Refining a minibinder against a FeoA-like domain

The target is a ferrous iron transporter FeoA-like domain-containing protein, and the binder is a minibinder of 94 residues. All structures here are computer models, and every effect on binding is predicted from those models rather than measured.

Target sequence: MLSRSSDAVPLPLTDPSRPVVCVKVVAGHRLRQRLADLGIVPGTELNVVRPHAPGGPLVVEVRGSRLALGQGMAHGILVVPADTDGS

Starting design: SEVEITFYNKDGEDFDEDFEPVEVDVDNSDDYFLLIPRNKSPKPVRVTVRLRYFDENGEVKDSEINVRLKPGEEFVLLTDGGKLRKIEVIFEEE

Co-folded model of the target and the binder:
Amino acid sequence: MLSRSSDAVPLPLTDPSRPVVCVKVVAGHRLRQRLADLGIVPGTELNVVRPHAPGGPLVVEVRGSRLALGQGMAHGILVVPADTDGS
Amino acid sequence: SEVEITFYNKDGEDFDEDFEPVEVDVDNSDDYFLLIPRNKSPKPVRVTVRLRYFDENGEVKDSEINVRLKPGEEFVLLTDGGKLRKIEVIFEEE
């Protein structure tokens, strides 16, 4: 899979119809470690399961489990489309 | 500052996080708040989580998520700890 960090966008700003891959987590050490414990690290595929309500948590699926992420911290999860052909 | 956390059943009775049909794990820090309701009941349980935050203007904002948990299923909520003021967790067996 080929991706560039310069093409990465915050998770809440992505098209929820397509899976994405995490390329970077911008967070303090404790939060980054907690996200890693939950499976969110560079290389992880994420699927947005539910469009968020305004101001509500974003729901993603990672490793077959659902995870609701507060919008502020979700902005620190930088992703690219999981599509390897770049279409 | 510390987040106020309140647990209710469908009848509105307050509970500690030890509500029998649903086990709730909580991890709270300045960086994040983690809530993991886990359905220990043989029946589906509907969990509603209401969150209260400060927004960038210092005004209180409310949000809500509602999740149906099958027996043995869990749900993970991870959100900002510094802006969160209150969480209400509401359980209803189906």

The starting design lays its sixth strand alongside the target strand that runs from Arg66 to Leu69. Binder Val76 and Leu78 both form backbone hydrogen bonds with target Ala68, and Leu78 also bonds to target Gly70. Their side chains meet a hydrophobic surface: Val76 rests on target Leu38 and Leu67, and Leu78 on target Leu31, Leu35, Leu69 and Met73. Binder Phe75 lies against target Arg66 and Ala68, and Leu77 against target Pro57 and Ala68. At the strand's end, binder Asp80 hydrogen-bonds to the backbone of target Met73.

On one flank, binder Tyr32 and Leu34 lean on the target helix carrying Arg34, which forms a salt bridge with binder Asp27. Elsewhere, binder Leu51 touches target Pro57, binder Glu73 pairs with target Arg66, and binder Asn66 hydrogen-bonds to target Arg50.

Each candidate carries one or more swaps in the binder and is compared with the working design, the best one found up to that point.

1. With p.Val76Ile, the candidate ranks about level with the starting design. Like valine, isoleucine is hydrophobic and branched at the beta carbon, which suits a strand. It rests on the same target residues, Leu38 and Leu67, and keeps the backbone bond to target Ala68. The extra carbon finds no new partner, and the swap is not kept.

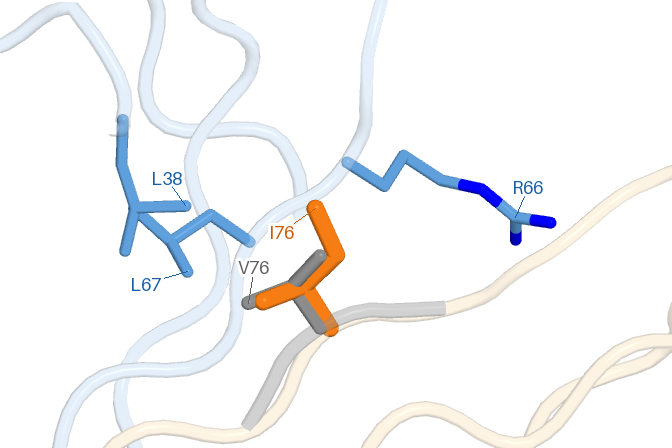
The p.Val76Ile swap near target Leu38, Arg66 and Leu67, with the old side chain in gray, the new one in orange and target residues in blue. In every panel, a dashed line is a polar contact in that particular model; the text goes by what most predictions agree on, which may be fewer bonds.

2. Combining p.Asp27Ile, p.Leu51Lys and p.Leu78Gln lowers predicted affinity sharply. The candidate cannot be placed reliably on the target, so only the old contacts can guide an explanation. Isoleucine cannot replace the salt bridge to target Arg34, lysine puts a charge where leucine touched target Pro57, and glutamine brings a polar amide to the hydrophobic patch around target Leu35 and Met73. Any of these could contribute, and all are dropped.

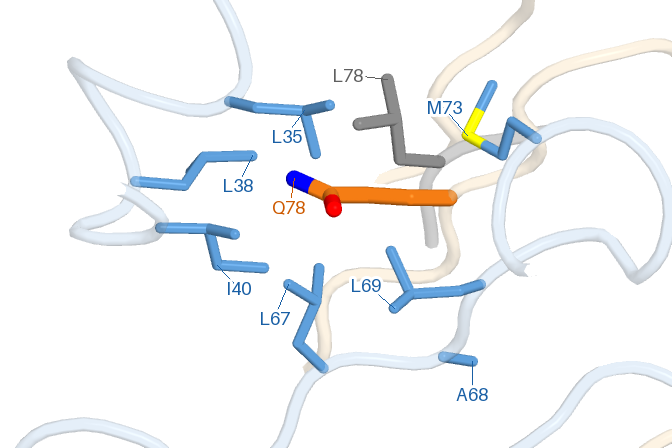
The p.Leu78Gln swap, overlaid on the earlier design's pose, among target residues including Leu35, Leu69 and Met73.

3. The candidate with p.Asp31Ile, p.Leu34Val and p.Phe75Trp ranks worse. Its position on the target is uncertain. Binder Asp31 only grazes target Arg30 and Leu31 in the working design, while Leu34 lies against target Arg34 and Phe75 against target Arg66 and Ala68. A shorter valine may lose reach, and a larger tryptophan may crowd the paired strands, but their effects cannot be separated. The starting design stays.

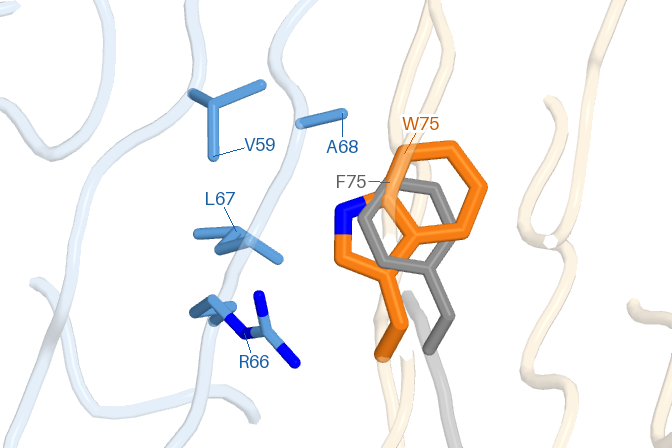
The p.Phe75Trp swap beside target Val59, Arg66, Leu67 and Ala68.

4. Predicted affinity decreases when p.Asp31Asn, p.Leu51Pro and p.Leu78Phe come together. No dependable binding geometry emerges. Asparagine removes a negative charge near target Arg30, and proline, which lacks a backbone NH, may disturb the binder's fourth strand. Phenylalanine keeps position 78 hydrophobic, but its rigid ring may fit the target patch less well than leucine. None is carried forward.

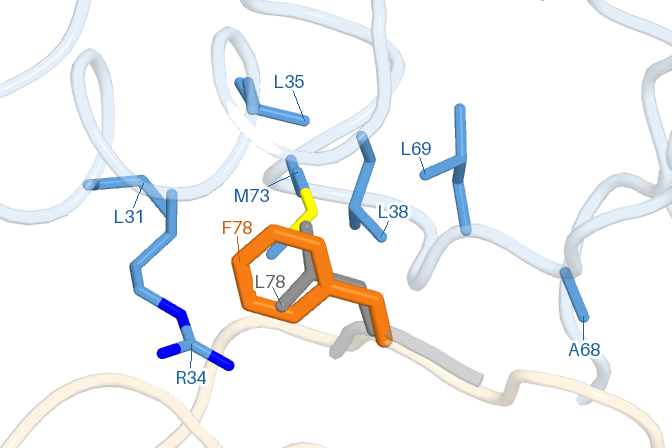
The p.Leu78Phe swap with target residues including Leu31, Leu35, Leu69 and Met73.

5. On its own, p.Asp31Glu leaves the ranking essentially unchanged. Where aspartate makes only glancing contact from its binder loop, the longer glutamate lies against target Gly28 and Arg30 and hydrogen-bonds to the backbone of target Arg30 and Leu31. More contacts need not make a better design: ordering a flexible side chain and stripping water from its charge may cost as much as the new bonds return. Asp31 stays.

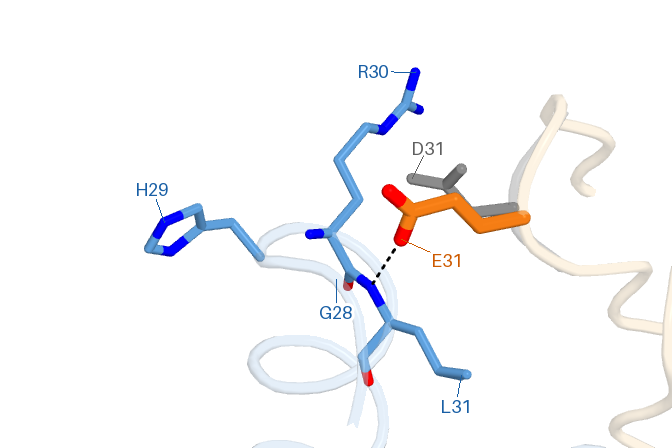
The p.Asp31Glu swap next to target Gly28, His29, Arg30 and Leu31.

6. The swap p.Thr79Phe brings a large increase in predicted affinity. Threonine, in the binder's sixth strand, only brushes target Gly70 and Met73, whereas phenylalanine settles against target Pro57 and Gly70. Proline rings and the exposed backbone of glycine are good partners for an aromatic ring, so the new side chain probably fills underused space. Farther away, binder Asp31 gains packing and a salt bridge with target Arg30, and binder Tyr53 gains a hydrogen bond to the backbone of target Gly55. This candidate becomes the working design.

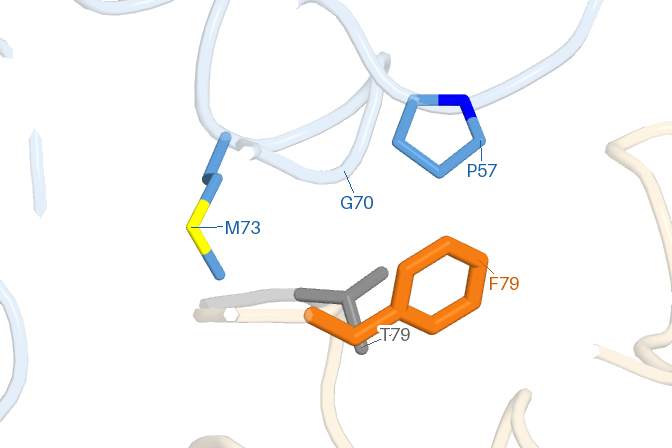
The p.Thr79Phe swap with target Pro57, Gly70 and Met73.

7. With p.Asp80Tyr added, the design ranks far worse. Aspartate sits against target Gly70 and Gly72 and hydrogen-bonds to the backbone of Gly72 and Met73, near the start of a target helix. Such sites offer free NH groups that suit a small, negatively charged side chain. Tyrosine gives up those bonds and leans on target Leu31 and Met73.

The rest of the interface shifts too. Binder Asp31 loses its salt bridge, Tyr32 its hydrogen bond to target Arg34, and Leu51 its contact with target Pro57. New contacts from binder Asn66 to target Arg50 and from binder Phe75 to target Val59 apparently do not compensate, so Asp80 is retained.

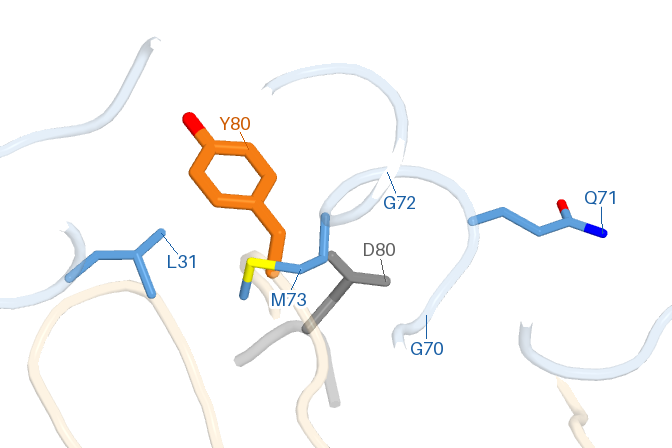
The p.Asp80Tyr swap near target Leu31, Gly70, Gln71, Gly72 and Met73.

8. Together, p.Ser29Glu, p.Leu78Glu and p.Phe79Tyr cause a steep drop in predicted affinity. The modelling yields no trustworthy pose. Binder Ser29 hardly reaches target Arg30, and tyrosine preserves the ring at position 79, although its hydroxyl needs room. The likeliest problem is glutamate at position 78, since burying a charge among target leucines and Met73 would be costly. That remains an inference, and all three swaps are discarded.

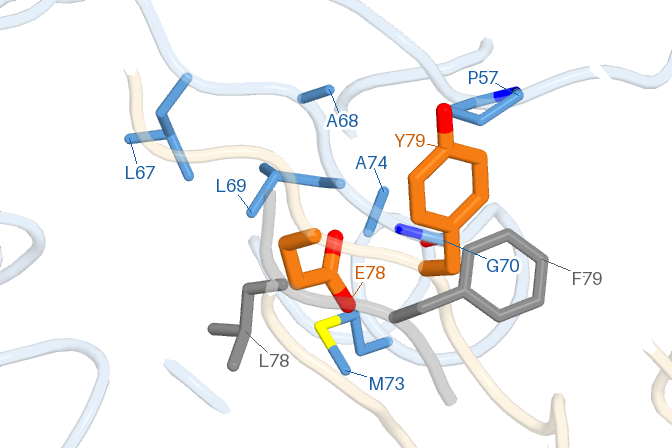
The p.Leu78Glu and p.Phe79Tyr swaps, superimposed on the earlier design's pose, near target Pro57, Leu69, Gly70 and Met73.

9. The combination of p.Ile65Pro, p.Phe75Met and p.Leu78Asn ranks much worse. How it would sit on the target is unresolved. Proline may disrupt the binder's fifth strand, where Ile65 touches target Pro57, and methionine replaces the flat ring against target Arg66 and Ala68 with a flexible chain. Asparagine is polar and probably a poor match for the hydrophobic patch that Leu78 covers. The working design is unchanged.

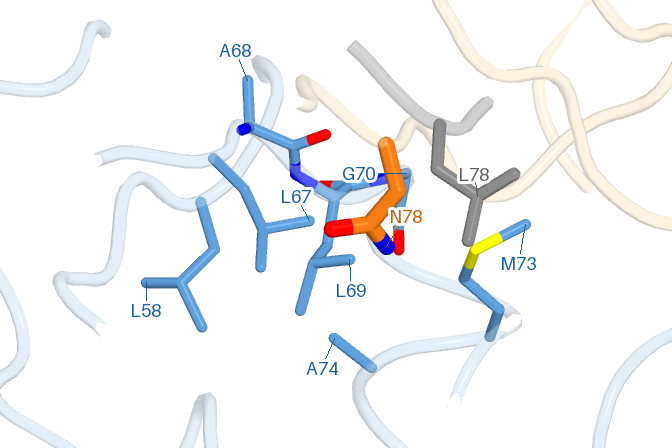
The p.Leu78Asn swap, placed on the earlier design's pose, with target residues including Leu67, Leu69 and Met73.

10. Predicted affinity increases with p.Asp18Asn, p.Asp27Glu and p.Glu74Asn. The longer glutamate at position 27 keeps the salt bridge to target Arg34. Loop position 18 has no lasting target contact before or after, and position 74 loses its faint touch on target Arg66. Binder Tyr32 also loses its hydrogen bond to target Arg34. These contacts do not explain the gain, and no single swap can be credited. All three enter the working design.

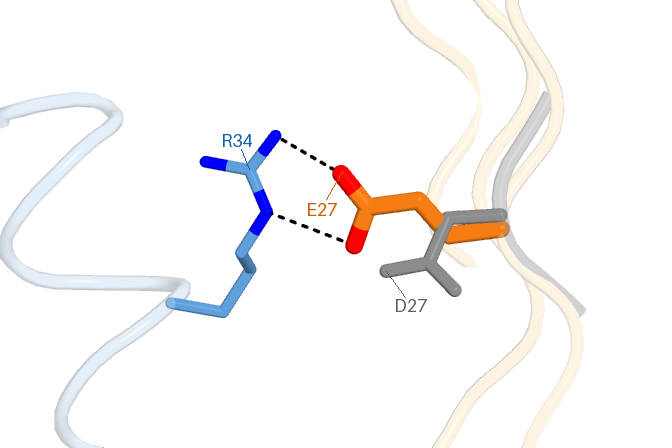
The p.Asp27Glu swap facing target Arg34.

11. A candidate carrying p.Val22Ala, p.Ser29Thr and p.Val76Ile ranks about the same as the new working design. Position 22 remains out of steady contact, and threonine at 29 just grazes target Arg30. Isoleucine at 76 reproduces valine's packing on target Leu38 and Leu67 and its backbone bonds, which now involve target Arg66 as well as Ala68. The interface scarcely changes, and the swaps are set aside.

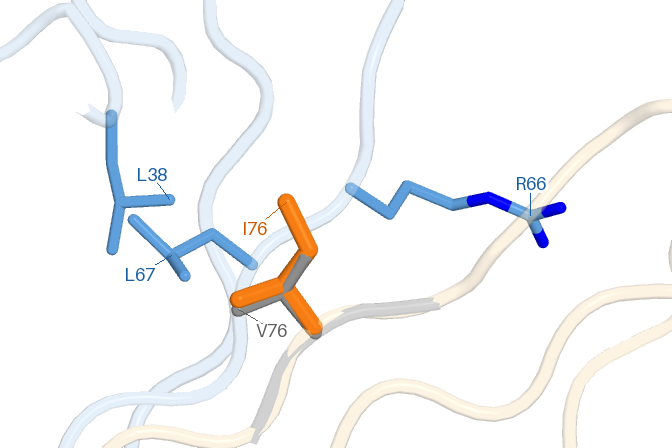
The p.Val76Ile swap alongside target Leu38, Arg66 and Leu67.

12. With p.Val3Pro, p.Ser29Thr and p.Phe33Val, predicted affinity decreases. Threonine now rests on target Arg30 and binder Asp80 gains packing on target Met73, but binder Val76 loses its backbone bond to target Arg66. Positions 3 and 33 have no steady target contact in either form. Proline at one or a smaller side chain at the other might unsettle the binder's own fold, though the contacts cannot establish this. The candidate is passed over.

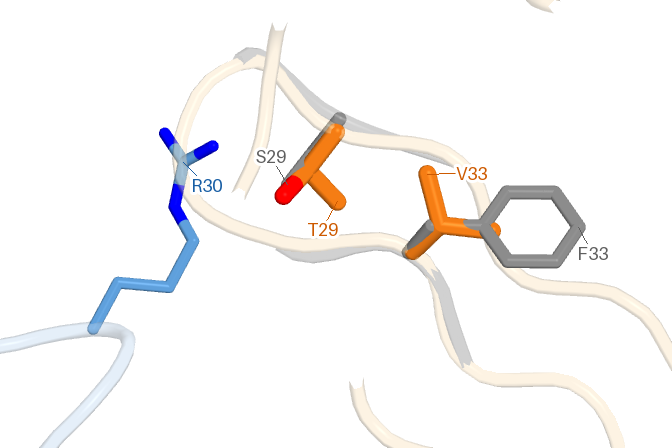
The p.Ser29Thr and p.Phe33Val swaps, shown with target Arg30.

13. The single swap p.Ser63Ala ranks far worse. Serine, in the binder's fifth strand, only skims target Gly56 and Pro57, and alanine only skims target Gly55. The larger changes lie elsewhere: binder Tyr53 loses its bond to the backbone of target Gly55, Leu51 leaves target Pro57, and Asp31 loses its salt bridge to target Arg30. Binder Glu27, Phe75 and Leu78 gain some packing, evidently too little to make up the difference. The serine hydroxyl may help organize this side of the binder, although its direct contacts do not account for so large a loss. Ser63 stays.

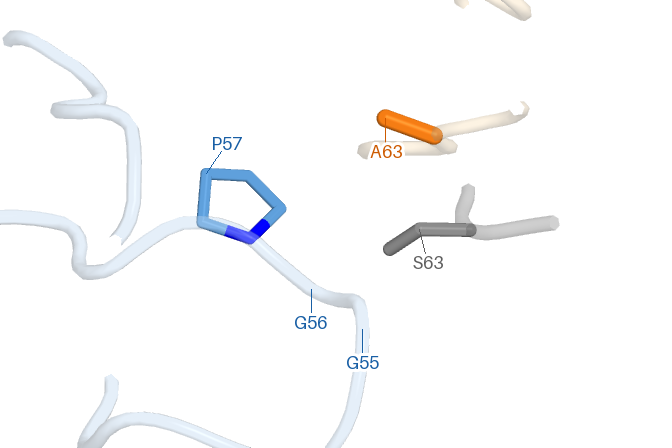
The p.Ser63Ala swap beside target Gly55, Gly56 and Pro57.

14. Predicted affinity holds roughly steady with p.Glu13Val, p.Glu17Lys and p.Ser29Thr. Positions 13 and 17 lie in a binder loop and make no sustained contact with the target, which may be why removing one charge and reversing another has little net effect. Threonine at 29 again makes only a light touch on target Arg30. None of these swaps is adopted.

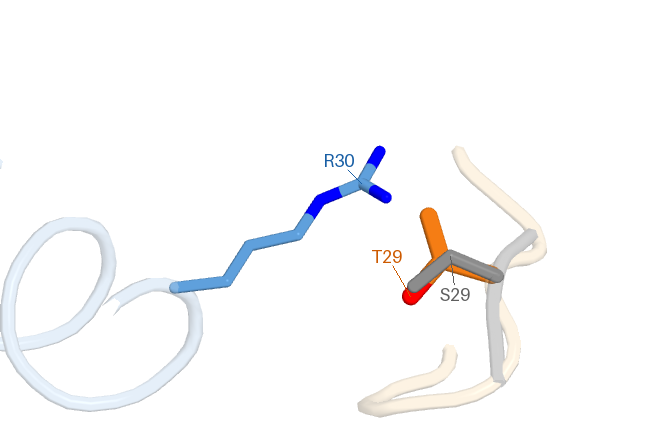
The p.Ser29Thr swap near target Arg30.

15. Applied alone to the current working design, p.Val76Ile makes no appreciable difference to the ranking. Packing on target Leu38 and Leu67 persists, as do the backbone bonds to target Arg66 and Ala68. The site appears to accept either branched side chain, and valine remains.

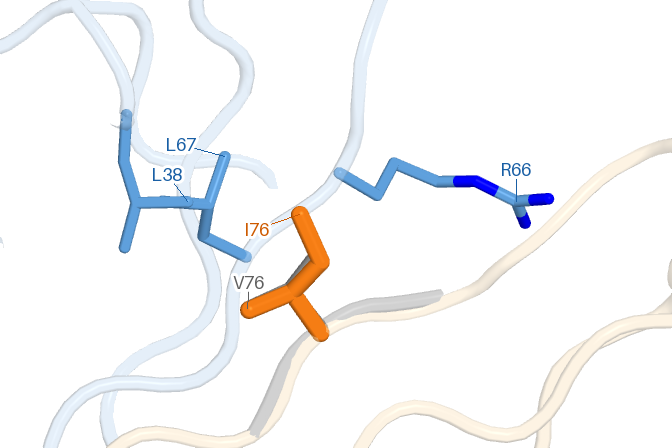
The p.Val76Ile swap against target Leu38, Arg66 and Leu67.

16. Predicted affinity falls steeply with p.Tyr53Trp, p.Val76Ala and p.Leu77Tyr. Tryptophan lacks tyrosine's hydroxyl, loses the bonds to the backbone of target Gly55 and Gly56, and retains only a slight touch on Gly55. Alanine keeps the backbone bond to target Ala68 but loses the one to Arg66, along with the packing on target Leu38 and Leu67. Tyrosine at 77 still meets target Ala68 and also reaches Pro57, which binder Phe79 no longer touches, suggesting that the two rings compete for space. Binder Asp31 also lets go of target Arg30. The loss cannot be assigned to one swap, and none is kept.

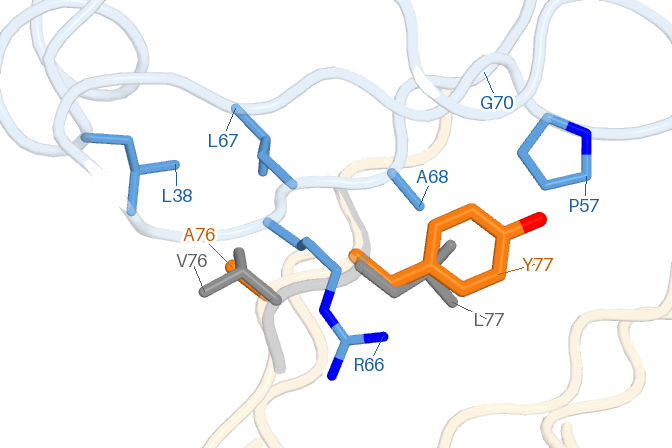
The p.Val76Ala and p.Leu77Tyr swaps with target Leu38, Pro57, Arg66, Leu67, Ala68 and Gly70.

The best design overall is candidate 10, which carries p.Thr79Phe together with p.Asp18Asn, p.Asp27Glu and p.Glu74Asn. It ranks far better than the starting design, and its interface is predicted with confidence.

Final design: SEVEITFYNKDGEDFDENFEPVEVDVENSDDYFLLIPRNKSPKPVRVTVRLRYFDENGEVKDSEINVRLKPGENFVLLFDGGKLRKIEVIFEEE

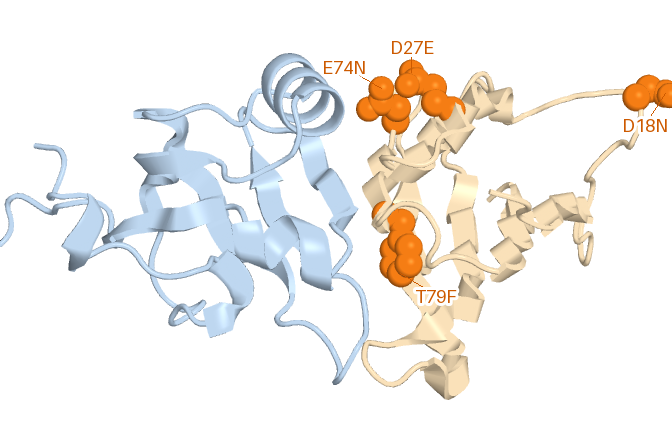
The whole final complex, with the target in pale blue, the binder in pale orange and side chains that differ from the start as orange spheres.

For this target, the predictions favor a binder strand that pairs with the backbone from target Arg66 to Gly70 and covers the hydrophobic surfaces on either side. That means valine or isoleucine at binder position 76, leucine at 78, and phenylalanine at 79 against target Pro57 and Gly70, with Phe75 and Leu77 lying over target Ala68. Around this core, the preferred design has Asp80 bonding to the backbone of target Gly72 and Met73, and Tyr53 bonding to that of target Gly55 and Gly56. It also keeps Ser63, hydrophobic side chains at 51 and 65 beside target Pro57, Tyr32 against the target helix, and acidic residues at 27 and 31 facing target Arg34 and Arg30.

The clearest swaps to avoid are tyrosine at 80 and alanine at 63, each of which ranks far worse alone. Polar or aromatic replacements for Leu78, prolines within strands, and alanine at 76 also look unfavorable, though they appear only in combination with other swaps.